# Shaping a minibinder against a Selenomonas endonuclease III domain

The starting design is a 65-residue helical minibinder set against an endonuclease III domain-containing protein from Selenomonas. Its first helix lies along the target's helical surface, while its third helix and the following loop reach across aliphatic and aromatic side chains. All structures and binding outcomes here are computed, not measured.

Target sequence: MMLTSRELYDRLLTAFGPSAGWPGNRVTMMATAVMVQNTAWTAVVRAMGRFPQELTAEYLLALPLEELMDYIRPCGFMRRKAETIQTVMAWYGRYDFNAAKVEAAPQERLRQELLALKGIGEETADAILLYAFHKPVFVLDAYTRRLLSRLGGTARTDAERRAWFTEGVPATDKVYADYHWLLLEHGKRYCKKRPLCEECPLGDVCAKDGLEGKET

Starting binder sequence: SLDDLSDEEYEDAFRFLEKNFSSFRRSLPSYTSKAALRRAILEYLREYRSIFASLNPDYFDDDDR

A model of the two together, with the target as the first chain:
């Protein structure tokens, strides 16, 4: 018998406790979401330490592209990333750099606007909406797809996966952010590429579907 | 890996957090030792990294690269 999403959420919350919450500001969140693509996290941290001031959208847009590239050099792909960062900040400028205006706009419109930006994929767009602008968007990632498959889920599309995860779960930015964090912690600690099913807090209820020789 | 930051990586993290996180700046006087400061840095980085782990496909199968 497969868990419901609500039961999964409750079990993970019991196992890991609530998230402390995201401690940063929205412009930093958006810039680092671009910088982290295809690079080590520590390279992102190093690049961020090179900037002479706190990031604002206006500051990032005012930088000559070559100067922004130089700051983010540790992350690699610096021309593409610098262009994408400025493109996202220009998108924010369409809302007068006013987070309340973004938050007031329809979620689906914002999502389509972000997806239209060069260098912004679905996961990045959804993370920006959830964390930077407090929209109740469920972020799918490789950890969540892997877990649902191993639990015995039959979803074949991300729309189906998102529907499964959101069914019966309160549709708020806080709950979806906590759930995203819980799924990530579980995936990193237990439901790894080679899973630690014997220690897993879901081990007693998981189908372990697709696991050769199903570990105990 | 956040379990194995070098002294240089801690300095990079400190500069990042100090410049961009007002809550971190406000908490600085409360750290009475190098070890206490480093624990706080790791705590901020763990929360921050977890949010972005899904945005980096290589992270799913690799330690922080």
């Amino acid at each position: 018998m497969m868990l419901t999403s609500r039961e999964l959420y409750d079990r993970l919350l019991t196992a890991f406790g609530p998230s402390a919450g995201w401690p940063g500001n929205r412009v930093t969140m958006m810039a680092t979401a671009v910088m982290v693509q295809n690079t080590a996290w520590t390279a992102v941290v190093r690049a961020m330490g090179r900037f002479p001031q706190e990031l604002t959208a206006e500051y990032l847009l005012a930088l000559p592209l070559e100067e922004l590239m130089d700051y983010i050099r540790p992350c690699g792909f610096m021309r593409r990333k610098a262009e994408t960062i400025q493109t996202v900040m220009a998108w924010y400028g369409r809302y007068d750099f006013n987070a309340a205006k973004v938050e007031a706009a329809p979620q689906e419109r914002l999502r389509q606007e972000l997806l239209a930006l060069k260098g912004i994929g679905e996961e990045t767009a959804d993370a920006i909406l959830l964390y930077a602008f407090h929209k109740p968007v469920f972020v799918l990632d490789a950890y969540t797809r892997r877990l649902l498959s191993r639990l015995g889920g039959t979803a074949r599309t991300d729309a189906e996966r998102r529907a499964w995860f959101t069914e019966g779960v309160p549709a708020t930015d806080k709950v979806y952010a906590d759930y995203h964090w819980l799924l990530l912690e579980h995936g990193k600690r237990y439901c790894k590429k080679r899973p630690l099913c014997e220690e897993c807090p879901l081990g007693d209820v998981c189908a372990k579907d697709g696991l050769e020789g199903k570990e105990t | 890996s956040l379990d194995d930051l070098s002294d240089e990586e801690y300095e990079d993290a400190f500069r990042f957090l100090e410049k961009n996180f007002s809550s971190f700046r406000r908490s600085l006087p409360s750290y009475t030792s190098k070890a206490a400061l480093r624990r706080a840095i790791l705590e901020y980085l763990r929360e921050y990294r977890s949010i972005f782990a899904s945005l980096n496909p290589d992270y799913f199968d690799d330690d922080d690269r």

## The first helix and the tail

Where does a design with arginine 15 to glutamine and arginine 65 to valine land relative to the running best, for now the starting design? On par, by prediction. The binder's Gln15 rests on the target's Gly49 as arginine does, and position 65 has no lasting contact either way. Neither mutation is kept.

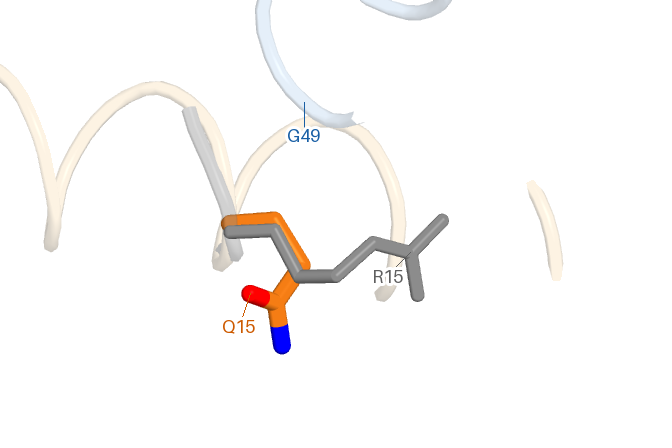
Arginine 15 to glutamine beside the target's Gly49, with the old side chain gray, the new one orange and target residues blue. Only one of the repeated predictions is pictured each time, with dashes for its possible hydrogen bonds; the description keeps to bonds found in a majority of the models.

What is the net effect of aspartate 12 to asparagine? A predicted gain in binding, making this the running best. The binder's Asp12 touches the target's Val45 and forms a salt bridge with its Arg46, whereas Asn12 lies against Gly49. Meanwhile, the binder's Ser1 and Leu2 gain backbone hydrogen bonds to the target's Thr42, which may outweigh the lost charge pair.

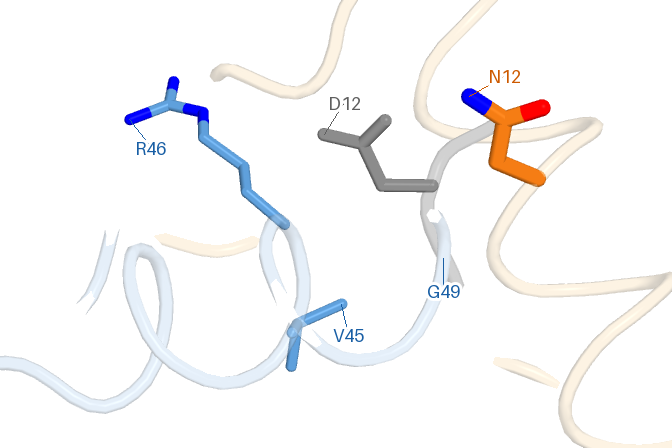
Aspartate 12 to asparagine, with the target's Val45, Arg46 and Gly49.

Does aspartate 58 to phenylalanine make the design bind more tightly? No, predicted binding is far weaker, and no reliable pose emerges. The binder's Asp58 has no persistent target contact, so the contacts leave this unexplained.

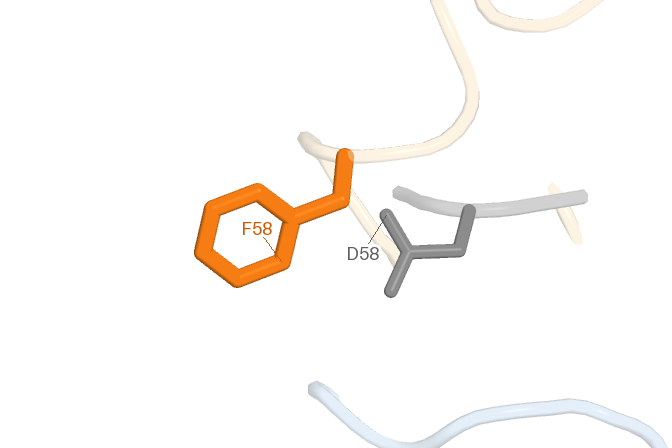
Aspartate 58 to phenylalanine, overlaid on the earlier pose, with no target residue near enough to draw.

Does pairing glutamate 9 to aspartate with aspartate 58 to phenylalanine cost anything? Yes, a great deal of predicted binding. The binder's shorter Asp9 keeps the salt bridge to the target's Arg46, and Phe58 finds no partner, while the hydrogen bonds to the target's Thr42 disappear. Having also accompanied the previous loss, Phe58 is the likelier cause.

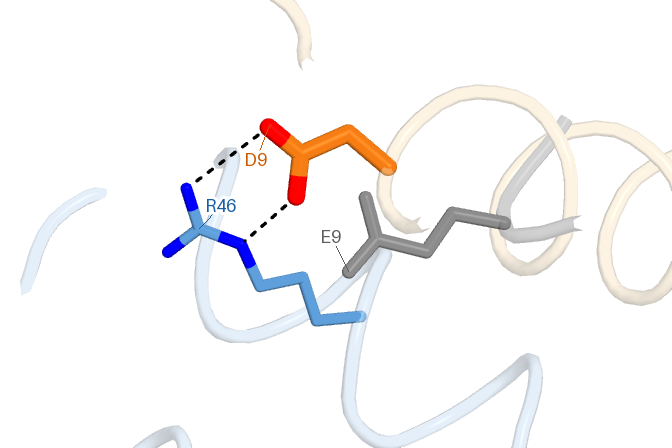
Glutamate 9 to aspartate beside the target's Arg46.

## The loop after the third helix

Where does isoleucine 51 to leucine land? Below the running best in predicted binding. The binder's Ile51 sits against the target's Trp22 and Tyr131; leucine keeps Trp22 but trades Tyr131 for Trp181. The two residues are the same size, so branching probably matters among these rings.

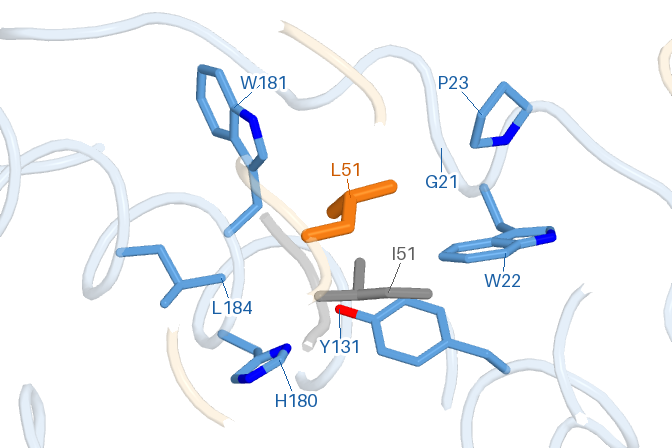
Isoleucine 51 to leucine, with target residues including Trp22, Tyr131 and Trp181.

What is the net effect of phenylalanine 52 to tryptophan? A predicted loss. The binder's Phe52 covers the target's Met29, Thr32, Ala33 and Val36. Tryptophan hydrogen-bonds to Thr32 but leaves Met29 and Ala33 for Trp41, Val44 and Val45, suggesting that the larger ring fits the original spot less well.

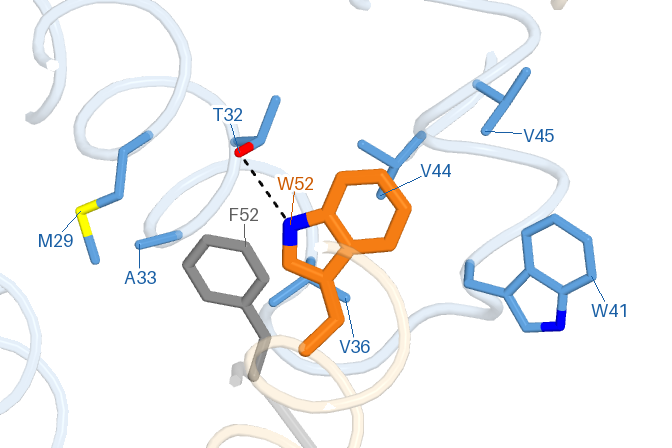
Phenylalanine 52 to tryptophan, with target residues including Met29, Thr32, Ala33 and Trp41.

## The helical face

Does a design combining glutamate 9 to aspartate, leucine 28 to tyrosine and arginine 49 to phenylalanine bind more tightly? Yes, according to the prediction, and all three mutations enter the running best. The binder's Asp9 still pairs with the target's Arg46, and its Tyr28 makes no lasting contact. Where the binder's Arg49 touches only the target's Trp41, Phe49 also reaches Thr32, Val44 and Val45. An uncharged ring plausibly suits this largely nonpolar patch, though its contribution is not isolated.

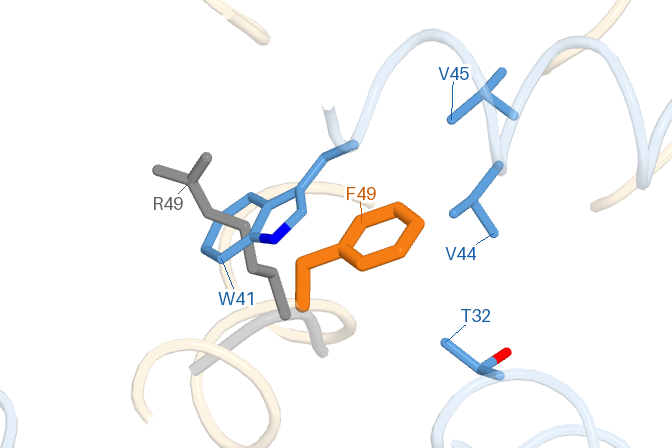
Arginine 49 to phenylalanine, with the target's Thr32, Trp41, Val44 and Val45.

Does phenylalanine 16 to glutamine cost anything? Yes, predicted binding falls sharply. The binder's Phe16 leans on the target's Thr28 and Met48. Gln16 instead forms hydrogen bonds with the target's Asn25, Thr28, Gln53 and Leu55, and the salt bridge from the binder's Asp9 is lost. Polar bonds, which compete with water, apparently cannot replace the ring's packing.

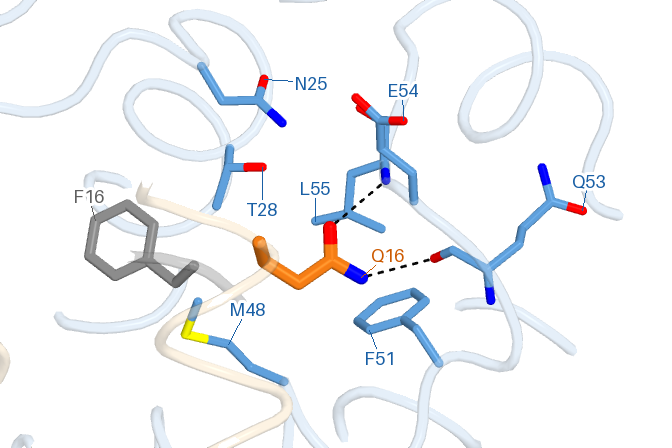
Phenylalanine 16 to glutamine, with the old binder overlaid on the new pose, near target residues including Asn25, Thr28, Met48 and Gln53.

Where does arginine 15 to glutamine together with phenylalanine 16 to leucine land? Below the running best, by prediction. The binder's Gln15 touches the target's Gly49 but lacks the hydrogen bond that Arg15 now makes to that backbone. Leu16 keeps the target's Met48 while exchanging Thr28 for Val45. Gln15 appeared harmless earlier, which points tentatively to the missing ring.

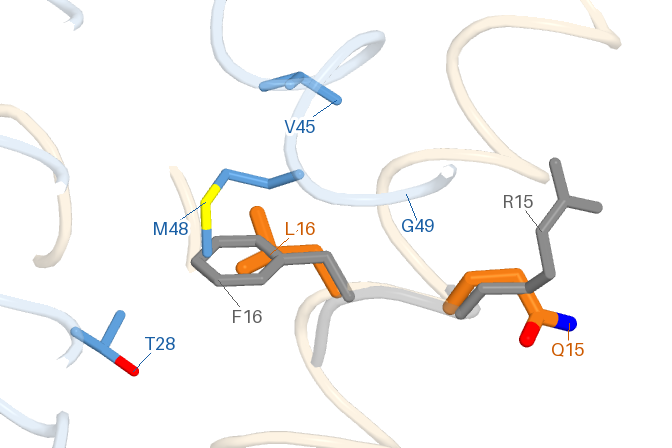
Arginine 15 to glutamine and phenylalanine 16 to leucine, with the target's Thr28, Val45, Met48 and Gly49.

## The loop and its neighbours

What is the net effect of isoleucine 51 to phenylalanine plus phenylalanine 52 to tryptophan? A large predicted loss. The binder's Phe51 retains the target's Trp22 and Tyr131 but swaps Met29 for Trp181, while its Trp52 gives up Thr32 and reaches Ala127. Enlarging adjacent side chains may crowd this site.

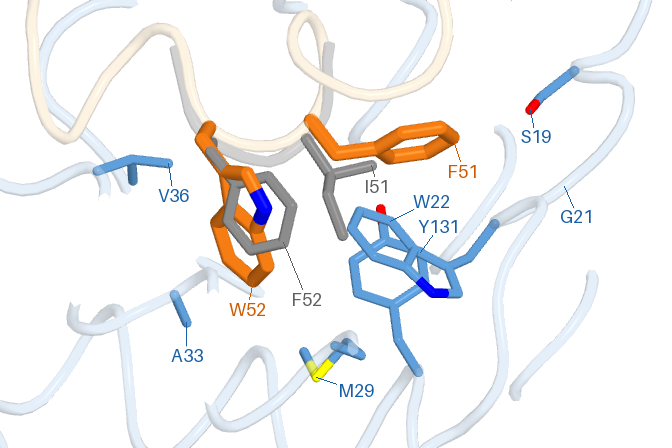
Isoleucine 51 to phenylalanine and phenylalanine 52 to tryptophan, with target residues including Trp22, Met29, Val36 and Tyr131.

Does serine 54 to glutamate give tighter binding? No, it is predicted to be weaker. The binder's Ser54 hydrogen-bonds to the target's Glu123. Glutamate instead places a negative charge beside the target's Glu123 and Asp141, and repulsion probably outweighs its new hydrogen bond to the Ala142 backbone.

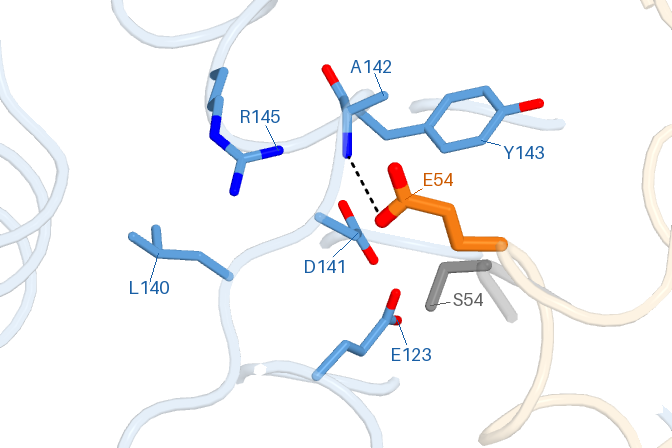
Serine 54 to glutamate, with target residues including Glu123, Asp141 and Ala142.

Does lysine 19 to glutamate with phenylalanine 49 to asparagine cost anything? Yes, the predicted loss is severe, and the binder has no dependable pose. In the running best, Lys19 hydrogen-bonds to the backbone of the target's Phe51 and touches its Pro52 and Gln53, while the binder's Phe49 covers the patch around the target's Trp41. Glutamate cannot donate a hydrogen bond as lysine does, and asparagine offers little nonpolar surface, so either could be responsible.

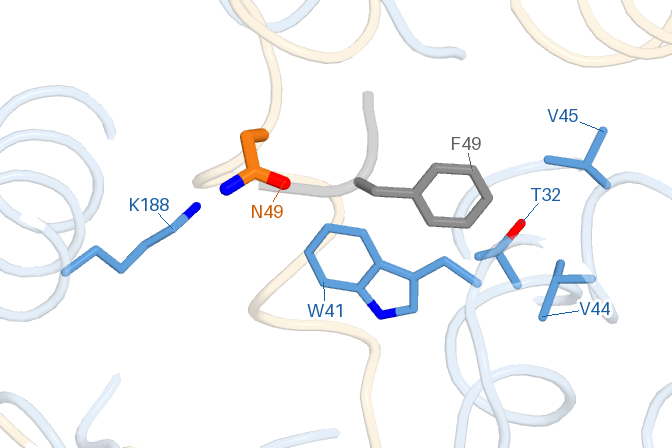
Phenylalanine 49 to asparagine, overlaid on the earlier pose, with the target's Thr32, Trp41, Val44, Val45 and Lys188.

Where does a design with phenylalanine 52 to leucine, leucine 55 to phenylalanine and aspartate 63 to serine land? Below the running best in predicted binding. The binder's Leu52 holds the target's Thr32 and Ala33 but loses Trp22, Met29 and Val36. Its Phe55 adds the target's Thr124 and Ala127, and its Ser63 drops a faint contact with Lys192. Reduced coverage at position 52 is a plausible but unisolated cause.

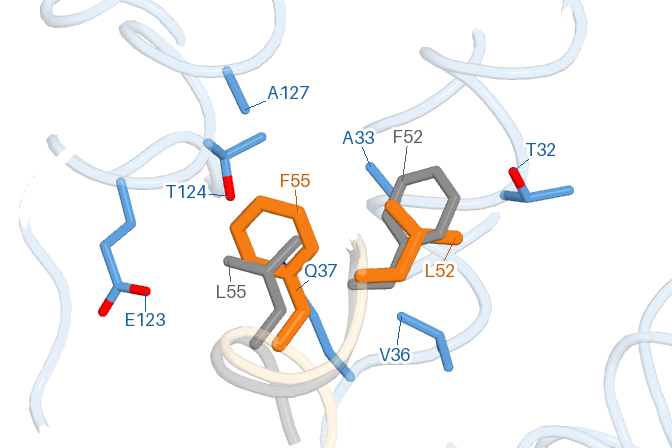
Phenylalanine 52 to leucine and leucine 55 to phenylalanine, with target residues including Thr32, Ala33, Val36 and Thr124.

## Around the target's Val45

What is the net effect of asparagine 12 to tyrosine with phenylalanine 21 to methionine? A predicted gain, and both mutations join the running best. The binder's Asn12 by now touches the target's Val45, Arg46 and Gly49, and tyrosine extends that reach to Arg50. The binder's Met21 keeps the target's Gly24 and Thr28 but releases Asn25. An aromatic ring can lie well against arginines, although either mutation may supply the gain.

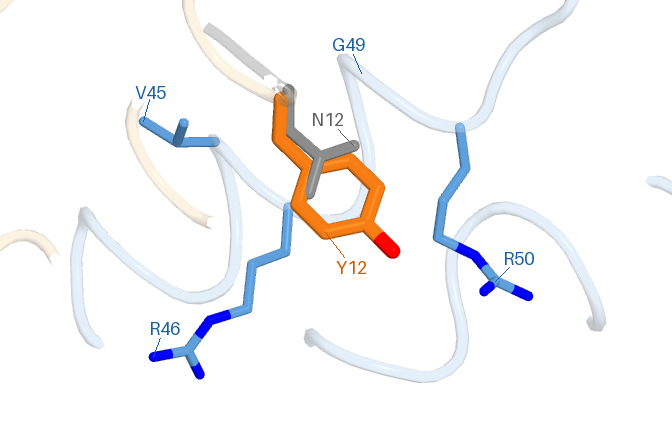
Asparagine 12 to tyrosine, with the target's Val45, Arg46, Gly49 and Arg50.

Does a design with leucine 5 to isoleucine, tyrosine 12 to asparagine and phenylalanine 49 to tyrosine bind more tightly? No, much less tightly in the prediction, and the pose moves. The binder's Ile5 shifts from the target's Thr42 to Trp41, and its Asn12 lets go of Gly49 and Arg50. Its Tyr49 keeps the target's Trp41 but leaves Thr32, Val44 and Val45 for Lys188. The added hydroxyl may be unwelcome on that patch, but the effects cannot be separated.

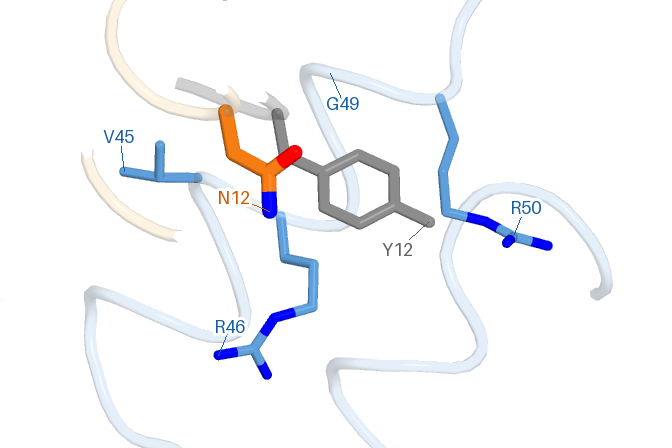
Tyrosine 12 to asparagine, with the target's Val45, Arg46, Gly49 and Arg50.

## The whole interface

The best design overall carries Asp9, Tyr12, Met21, Tyr28 and Phe49. It has a confidently modelled interface and is predicted to bind far better than the start.

Final binder sequence: SLDDLSDEDYEYAFRFLEKNMSSFRRSYPSYTSKAALRRAILEYLREYFSIFASLNPDYFDDDDR

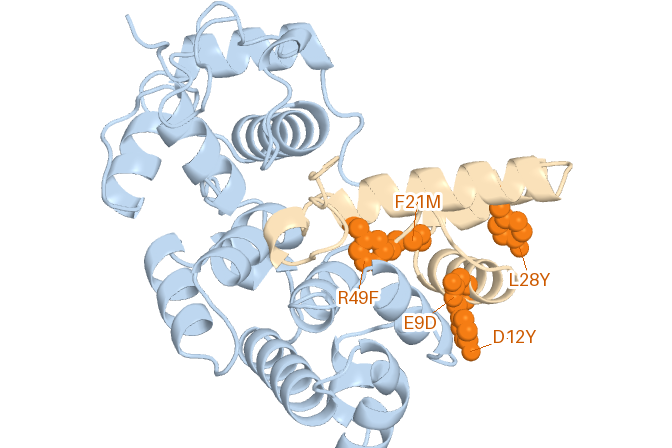
The final complex, with the target pale blue, the binder pale orange and side chains that differ from the start as orange spheres.

The predictions favor nonpolar side chains of the right shape at the binder's core positions: Phe16 on the target's Met48, Phe49 on Trp41 and the neighbouring valines, Ile51 against Trp22 and Tyr131, and Phe52 over Met29, Ala33 and Val36. The binder's Tyr48, never varied, adds packing and hydrogen bonds around the target's Trp22, Thr28 and Thr32.

Around that core, they favor a small hydrogen-bonding residue at binder position 54, facing the target's Glu123. The best design also offers the target's Arg46 an acid at position 9 and a tyrosine at 12, although support for these, as for Phe49, comes from combined mutations.

They disfavor glutamine at binder position 16, leucine at 51, tryptophan at 52 and negative charge at 54, and, less certainly, polar groups at 49. Phenylalanine at 58 is also best avoided, even though that position makes no lasting contact with the target.